Our target was a phage head-tail adapter protein from Lactobacillales, and the site was a patch of strands and neighboring loops, approached by an antibody Fv.

Target sequence: MARSIDTPLNDGLLEYGTIQTVRDEKTSKKTGEAFLKTGELFFNFASINVKFDTFQVSSLSTVDLKVKCYFVQGLQKSHKIKIVNELFEIESLDPTRDRRYIFLFLRKVGKWDDNNHFQAT

Starting antibody: VH: QVQLVQSGAELKKPGSSVKVSCKASGYTFTSHWINWVKQAPGQGLEWIGRIFPEESETHYNQDFKDKATLTVDKSTNTAYMELSSLRSEDTAVYYCARQKNLLLADWGQGTLVTVSS VL: DIQMTQSPSTLSASVGDRVTITCKASENIFSFLSWYQQKPGKAPKLLIYGASSLQTGVPSRFSGSGSGTDFTLTISSLQPDDFATYYCGQNPLRGTTFGQGTKVEVK

A model of the two together, with the target as the first chain:
């Protein structure tokens, strides 16, 4: 059986999870957003291919970033993606035919600043 | 404690080649990119390329694609950069650096390569 | 390739001064920007990652800001140890690229 040469996914490590509203215990006022990590994935940055990627997202103008990850069960479009201090939402998930990899088409939604305050885009 | 220890200075003639080593310790060598960076005298930092030791996968700056060859020896935790067809503009300090996530956090001490007639 | 443009190229300053160095990326790099300090004869040292996060052991007088294409390194009160050359760099969005550097020297 011929072995294909796989590119290792090692550009970075992303987290996927959900967002929880943080509130002041005394006033119940919203004070921020916290990222609740469900898991981590190694990833490579991927180039957006206008010809082929238009079949995966309704509008490429809403996609800020494309990444390639190893496939994992349980990763859902409803998850958020955190890379360093940047937060993204998933516009589309595109697993490869052999289900070794999954491409994520991401839209930036904000970032945490150095005081850990979330700044929406 | 992460350390990257590079080989010593080299004096070379034009047209020859040189192979600079970078011995890594204090982390899992096979699991991180080793980047190579050129700094000509009085000049800034210029990225040459990187190698991922587990698979020997390489990425090159287009400007160095025909100049530099990156390799590793996993048994000695050592990365190598070979520069071919040396010219005077190849005179520089060359650094190796370990990439951790999106960071070049750990750097070797540098290797001066001097090319003169 | 992503080009990184720093300014100024050279900056003369005195101890106690507020120093500001800018870095502009040719395309959106989000906050995936690092700042490095280099002294003569030494390797670069990471100061700031993620545009604004201080590396362990870096004094709080250093700060970084920005996202997208425009980034700033600030030294709130320059100390004698801060005379050095500073580089911005992005990694590894489309390979690694560095700004041309800013030399901060004694006025």
């Amino acid at each position: 059986m011929a072995r294909s040469i796989d590119t290792p996914l090692n550009d970075g490590l992303l987290e996927y999870g959900t967002i929880q509203t943080v509130r002041d215990e005394k006033t119940s006022k919203k004070t921020g957003e916290a990222f609740l990590k469900t898991g981590e994935l190694f990833f490579n940055f991927a180039s957006i291919n206008v010809k082929f990627d238009t079949f995966q997202v309704s509008s490429l103008s809403t996609v800020d970033l494309k990444v390639k990850c190893y496939f994992v069960q349980g990763l859902q479009k409803s998850h958020k993606i955190k890379i360093v201090n940047e937060l993204f939402e998933i516009e589309s998930l595109d697993p490869t035919r052999d289900r070794r990899y999954i491409f994520l088409f991401l839209r930036k939604v904000g970032k945490w600043d150095d005081n850990n305050h979330f700044q929406a885009t | 404690q992460v350390q990257l220890v590079q080989s010593g200075a080299e004096l070379k003639k034009p047209g020859s080649s040189v192979k600079v080593s970078c011995k890594a310790s204090g982390y899992t060598f096979t699991s991180h990119w080793i980047n190579w960076v050129k700094q000509a005298p009085g000049q800034g930092l210029e990225w040459i390329g990187r190698i991922f030791p587990e698979e020997s996968e390489t990425h090159y700056n287009q400007d160095f694609k025909d100049k530099a060859t990156l390799t590793v020896d996993k048994s000695t935790n050592t990365a190598y950069m070979e520069l071919s067809s040396l010219r005077s503009e190849d005179t520089a300090v060359y650094y190796c650096a370990r990439q951790k996530n999106l960071l070049l956090a750990d750097w070797g001490q540098g290797t001066l390569v001097t090319v003169s007639s | 390739d992503i080009q990184m443009t720093q300014s100024p190229s050279t900056l003369s300053a005195s101890v106690g001064d507020r120093v500001t160095i800018t870095c502009k990326a040719s395309e959106n790099i989000f906050s995936f920007l690092s700042w490095y300090q280099q002294k003569p004869g030494k390797a670069p040292k990471l100061l700031i990652y993620g545009a604004s996060s201080l590396q362990t052991g870096v004094p709080s007088r250093f700060s970084g800001s920005g996202s997208g294409t425009d980034f700033t390194l600030t030294i709130s009160s320059l100390q004698p140890d801060d005379f050095a050359t500073y580089y911005c760099g992005q990694n590894p969005l489309r390979g690694t690229t560095f700004g041309q550097g800013t030399k901060v020297e004694v006025k």

H: and L: mark the antibody's heavy and light chains, and unprefixed residues belong to the target. Numbering is sequential along each chain rather than by an antibody scheme. Every structure and outcome here was a computer prediction of binding, and none was measured.

Initially, the heavy chain lay along Pro8, Asn10, Asp11, Gly12 and Leu13, while the light chain reached Ile83, Asn85, Glu86, Phe88 and Lys111. Both met at Phe45. Each mutant was built on the best design so far, which we'll call the working design, and compared with it.

## Mutant 1

We begin with H:Leu102→Gln and L:Phe30→Arg. The leucine, in CDR-H3, rested against Phe45 and Val84, and the phenylalanine, in CDR-L1, against Asp64, Leu65, Glu86 and Phe88.

The pair was computed to be strongly unfavorable, with no reliable binding arrangement. Both mutations put polar groups against largely nonpolar surface, so either could have been responsible.

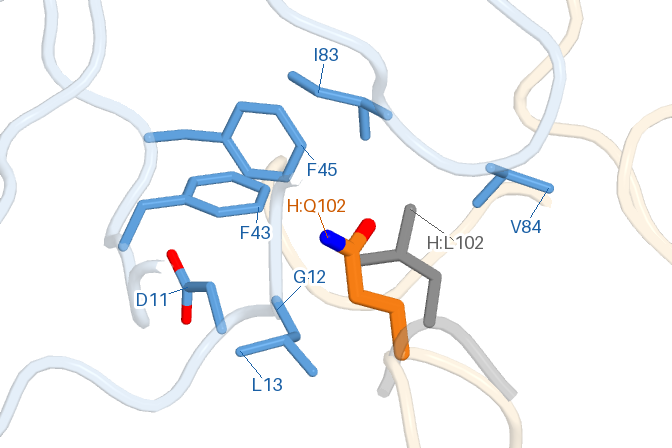
H:Leu102→Gln is overlaid on the earlier pose, with the old side chain gray, the new one orange, and target residues including Phe45 and Val84 blue. These views use one predicted model apiece and draw its polar contacts as dashes; the text counts only contacts that most of the models share.

## Mutant 2

Next came H:Glu55→Arg, L:Ser52→Val and L:Arg94→Glu. H:Glu55 leaned on Pro8, L:Ser52 grazed Asn85 and Asp114, and L:Arg94 just reached Ser47.

The calculation heavily disfavored this mutant and could not place it with confidence. The old contacts explained little, although a new glutamate near Asp11 might have been repelled.

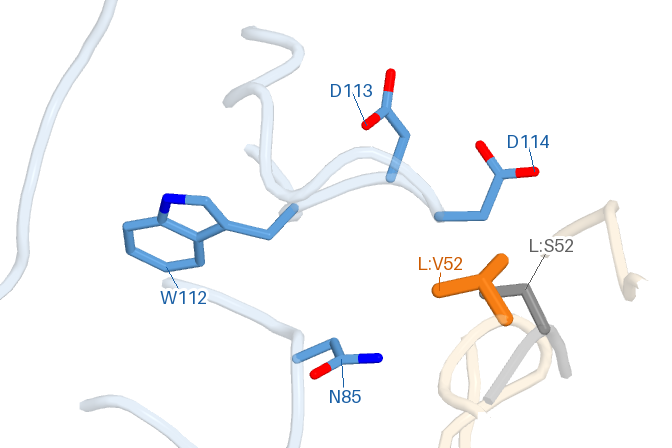
L:Ser52→Val is shown with Asn85, Trp112, Asp113 and Asp114.

## Mutant 3

Here the mutations were H:Phe52→Tyr, L:Ser31→Ala and L:Phe32→Ser. H:Phe52 touched Pro8 and Asn10, L:Ser31 hydrogen-bonded to Glu86, and L:Phe32 lay against Phe45, Ile83 and Glu86.

They were expected to reduce affinity sharply, and no dependable complex emerged. Stripping CDR-L1 of both a bonding hydroxyl and an aromatic ring was a plausible cause.

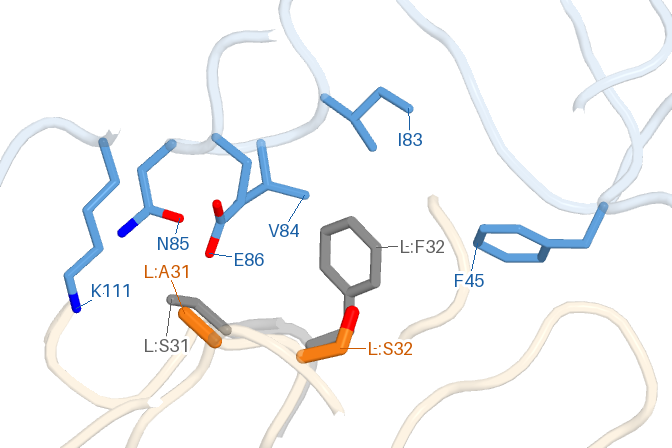
L:Phe32→Ser and L:Ser31→Ala are overlaid on the earlier pose beside Phe45, Ile83 and Glu86.

## Mutant 4

Now consider CDR-L3, with L:Pro92→Ile and L:Gly95→Ser. The proline contacted Asp11 and Phe45, while the glycine had no consistent target partner.

This was computed to be favorable and became the working design. L:Ile92 sat against Phe45, and L:Ser95 still lacked a lasting contact. Asp11 switched its salt bridge from H:Arg50 to L:Arg94. Isoleucine may have suited the aromatic ring, or either mutation may have reshaped the loop.

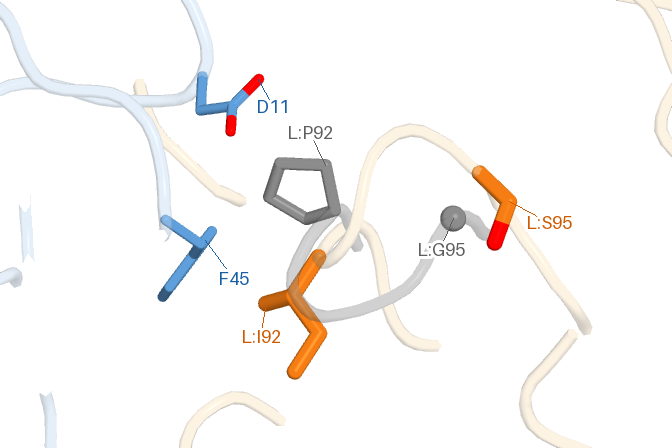
L:Pro92→Ile and L:Gly95→Ser appear with Asp11 and Phe45.

## Mutant 5

H:Glu57→Gln was paired with L:Phe30→Leu. The glutamate touched Pro8 and hydrogen-bonded to Asn10, and the phenylalanine now lay on Asp64 and Leu65.

Predicted affinity was essentially unchanged, so the working design stayed. Glutamine kept the same contacts, while leucine touched Leu65 and Phe88. Unless their effects canceled, neither the charge nor the ring seemed essential.

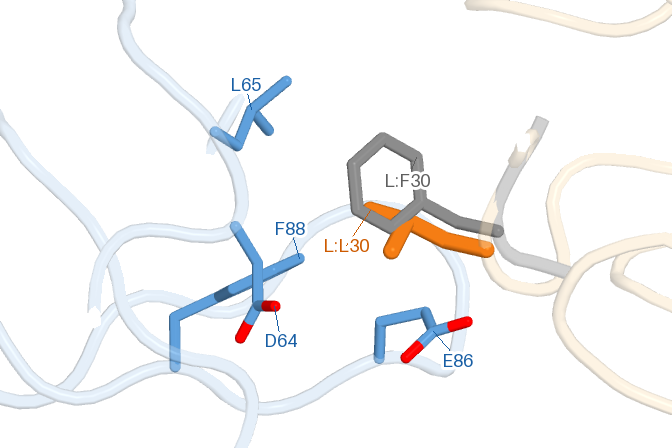
L:Phe30→Leu is shown among Asp64, Leu65, Glu86 and Phe88.

## Mutant 6

This one combined H:Arg50→Lys, H:Glu57→Arg and L:Tyr49→Val. H:Arg50 by now only brushed Asp11, H:Glu57 engaged Pro8 and Asn10, and framework residue L:Tyr49 covered Val84.

The calculation disfavored the combination. H:Arg57 kept those partners and added a hydrogen bond to the Pro8 backbone, but neither H:Lys50 nor L:Val49 consistently reached the target. Lost packing at Val84 may have outweighed the new bond.

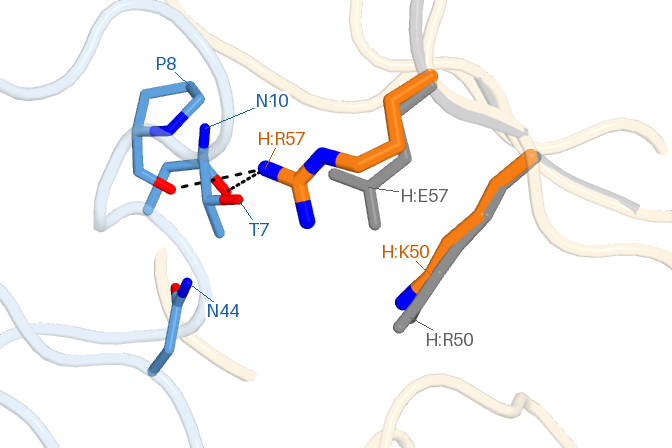
H:Glu57→Arg and H:Arg50→Lys appear near Pro8, Asn10 and Asn44, with the old binder overlaid on the new pose.

## Mutant 7

Then came H:Leu102→Val, L:Gly50→Asp and L:Leu93→Ile. Both leucines touched Phe45, with H:Leu102 also on Val84. In CDR-L2, the backbone of L:Gly50 hydrogen-bonded to Asn85.

The set was computed to be very unfavorable, and its placement was uncertain. Valine may have been too short, and aspartate may have brought negative charge too near Glu86.

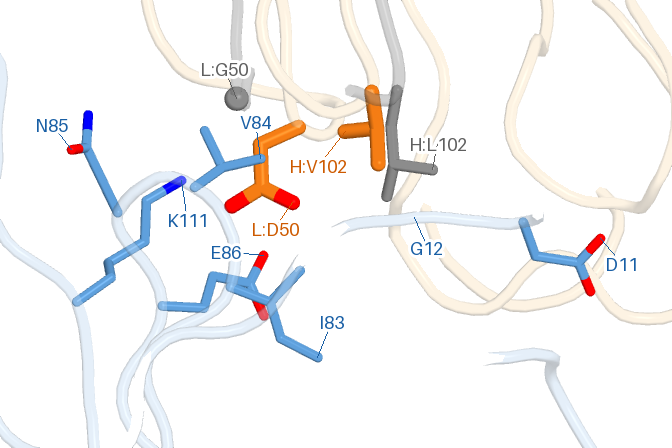
H:Leu102→Val and L:Gly50→Asp are shown with Val84, Asn85 and Glu86.

## Mutant 8

Take H:Phe52→Ile, L:Phe30→Met and L:Gly50→Asn. H:Phe52 rested on Asn10, L:Phe30 met Asp64 and Leu65, and L:Gly50 bonded to Asn85.

Affinity was expected to fall steeply, and no convincing arrangement was found. Perhaps even a neutral side chain crowded the glycine's position, though losing the aromatic rings could also have mattered.

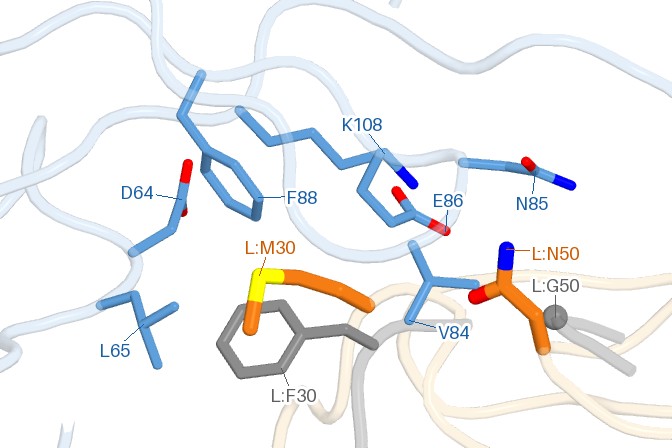
L:Phe30→Met and L:Gly50→Asn appear with Leu65, Asn85, Glu86 and Phe88.

## Mutant 9

On the heavy chain, we had H:Trp33→Leu, H:Arg50→His and H:Asn101→Tyr. The tryptophan and asparagine lay against Asn10 and Leu13, respectively, hydrogen-bonding to their backbones. The arginine skimmed Asp11.

This mutant was strongly disfavored by the calculation, leaving no trustworthy contacts to inspect. Leucine's side chain cannot donate a hydrogen bond, and tyrosine probably could not reproduce asparagine's geometry.

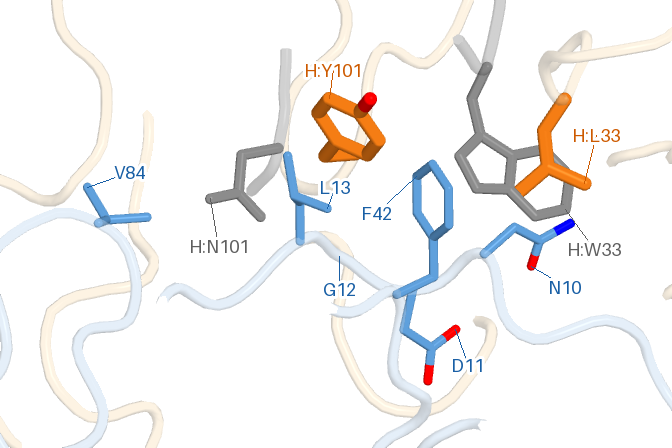
H:Asn101→Tyr and H:Trp33→Leu are shown with Asn10, Gly12, Leu13 and Phe42.

## Mutant 10

H:Leu102→Tyr and L:Ser31→Asp changed the leucine spanning Phe45 and Val84 and the serine bonded to Glu86.

Together they were expected to reduce affinity greatly, and the antibody had no settled position. Tyrosine may have been too bulky, while aspartate likely replaced a hydrogen bond with charge repulsion.

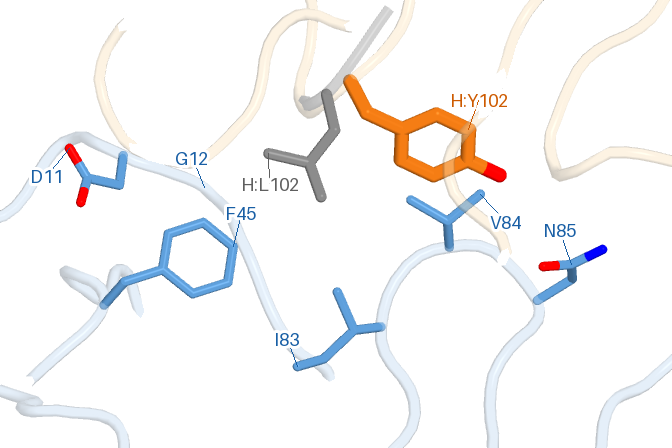
H:Leu102→Tyr is overlaid on the earlier pose near Phe45, Ile83 and Val84.

## Mutant 11

On the light chain came L:Tyr49→Phe, L:Gly50→Val and L:Leu93→Ile. The old residues contacted Val84, Asn85 and Phe45, respectively.

The result was computed to be unfavorable. L:Phe49 and L:Ile93 kept their partners, but L:Val50 pressed against Val84 and Glu86 and lost the Asn85 bond. L:Ser31 lost its backbone bond and packing with Glu86, and H:Glu55 its packing with Pro8. The added bulk at L:Val50 may have shifted the antibody.

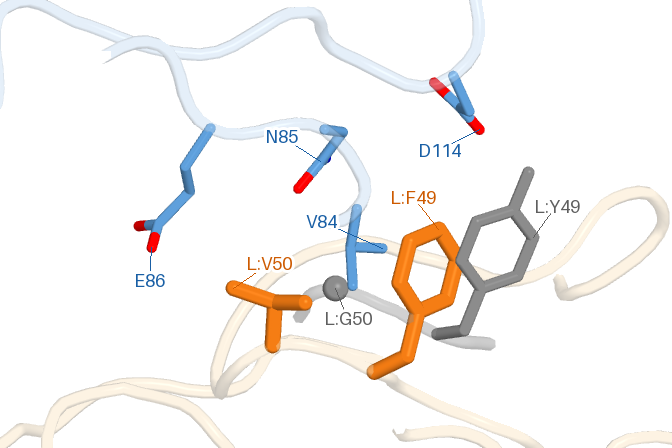
L:Gly50→Val and L:Tyr49→Phe appear beside Val84, Asn85 and Glu86.

## Mutant 12

Now try L:Phe30→Tyr, L:Gly50→Gln and L:Leu54→Phe. L:Phe30 touched Asp64 and Leu65, L:Gly50 bonded to Asn85, and L:Leu54 scarcely reached Asp114.

The calculation disfavored this by a wide margin and gave no reliable complex. All three residues grew, but crowding at the glycine's position would fit its earlier replacements too.

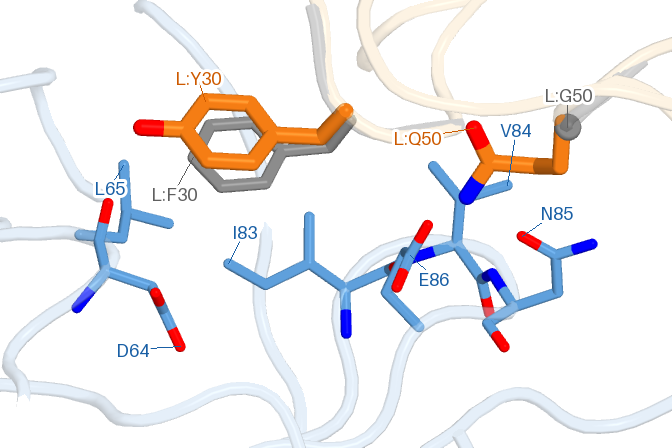
L:Phe30→Tyr and L:Gly50→Gln are overlaid on the earlier pose with Asp64, Leu65, Asn85 and Glu86.

## Mutant 13

Here we had H:Glu55→Asn, H:Glu57→Gln and L:Leu93→Gly. Both CDR-H2 glutamates touched Pro8, H:Glu57 also bonded to Asn10, and the leucine rested on Phe45.

These were expected to enhance affinity, and all three entered the working design. H:Gln57 kept the Asn10 bond, but H:Asn55 only grazed Pro8, L:Gly93 only brushed Asp11 and Phe45, and the L:Arg94 salt bridge disappeared. The contacts did not explain the gain, though shedding negative charge near an acidic site might have helped.

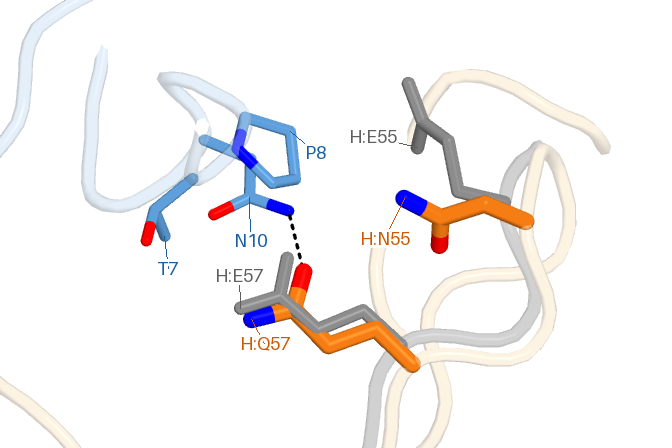
H:Glu57→Gln and H:Glu55→Asn are shown with Thr7, Pro8 and Asn10.

## Mutant 14

H:Asn101→Phe came with L:Ser52→Asn. H:Asn101 lay against Gly12 and Leu13 and bonded to the Leu13 backbone. L:Ser52 lightly touched Asn85 and the stretch from Lys111 to Asp114.

This pair was computed to be highly unfavorable. H:Phe101 preserved the packing but lost the hydrogen bond, while L:Asn52 bonded to Asn85 and settled against Asp114. The missing Leu13 bond was the likelier cause, consistent with mutant 9.

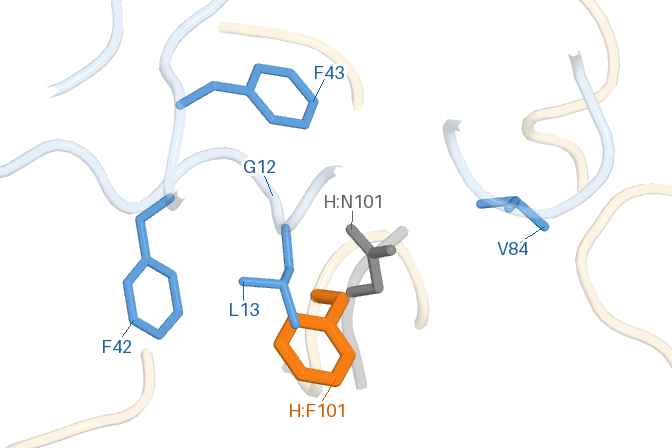
H:Asn101→Phe appears with Gly12, Leu13, Phe42 and Val84.

## Mutant 15

Consider H:Leu103→Tyr, L:Phe30→Leu and L:Asn91→Thr. Only L:Phe30 had regular target partners, Asp64 and Leu65. The others sat in CDR-H3 and CDR-L3.

The calculation favored this mutant, making it the working design. L:Leu30 met Phe88, H:Tyr103 grazed Val84, and L:Thr91 made no persistent contact. Elsewhere, L:Ser31 bonded to Lys111, L:Arg94 regained its Asp11 salt bridge, H:Asn101 traded Gly12 for Val84, and L:Phe32 left Phe45. The benefit may have come from this wider adjustment, with no single mutation isolated.

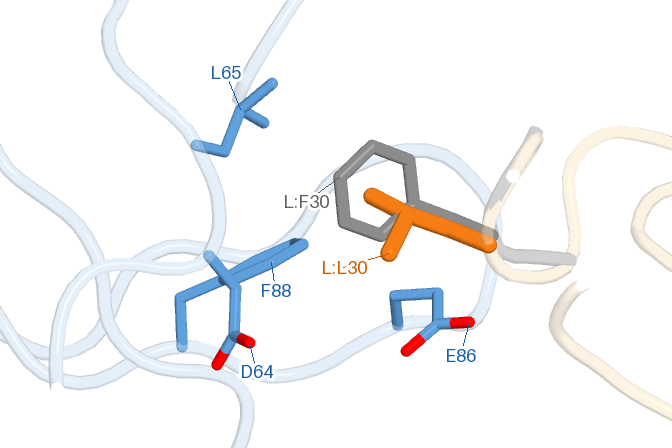
L:Phe30→Leu is shown beside Asp64, Leu65, Glu86 and Phe88.

## What the predictions favored

The best design was mutant 15, which also carried the mutations of mutants 4 and 13. It was computed to be far more favorable than the start, although confidence in its interface was only moderate.

Final antibody: VH: QVQLVQSGAELKKPGSSVKVSCKASGYTFTSHWINWVKQAPGQGLEWIGRIFPENSQTHYNQDFKDKATLTVDKSTNTAYMELSSLRSEDTAVYYCARQKNLYLADWGQGTLVTVSS VL: DIQMTQSPSTLSASVGDRVTITCKASENILSFLSWYQQKPGKAPKLLIYGASSLQTGVPSRFSGSGSGTDFTLTISSLQPDDFATYYCGQTIGRSTTFGQGTKVEVK

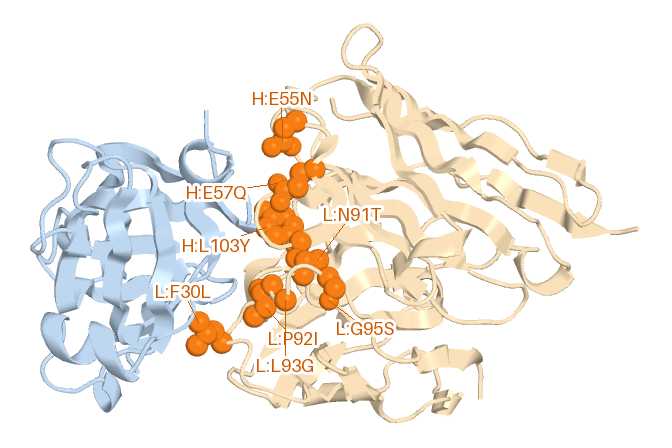
The whole final complex shows the target in pale blue, the antibody in pale orange, and side chains changed from the start as orange spheres.

So what did this target want? Mutations always came in groups, so these lessons are inferences. The predictions favored nonpolar cover for Phe45, Ile83 and Val84, from aliphatic H:Leu102 and L:Ile92 and aromatic L:Phe32 and L:Tyr49, with L:Leu30 against Phe88.

Around that patch, they favored well-placed hydrogen bonds: H:Trp33 and H:Asn101 to the Asn10 and Leu13 backbones, H:Gln57 to Asn10, small, polar L:Ser31 to Glu86 and Lys111, and the L:Gly50 backbone, L:Ser52 and L:Ser53 to Asn85. L:Arg94 supplied a positive partner for Asp11, though one gain came without that bridge.

They disfavored every mutant that gave L:Gly50 a side chain, made H:Leu102 polar, shorter or aromatic, put a ring in place of H:Asn101, or removed the hydroxyl of L:Ser31. The favored route kept those residues while neutralizing the acidic edge of CDR-H2 and adjusting CDR-L3.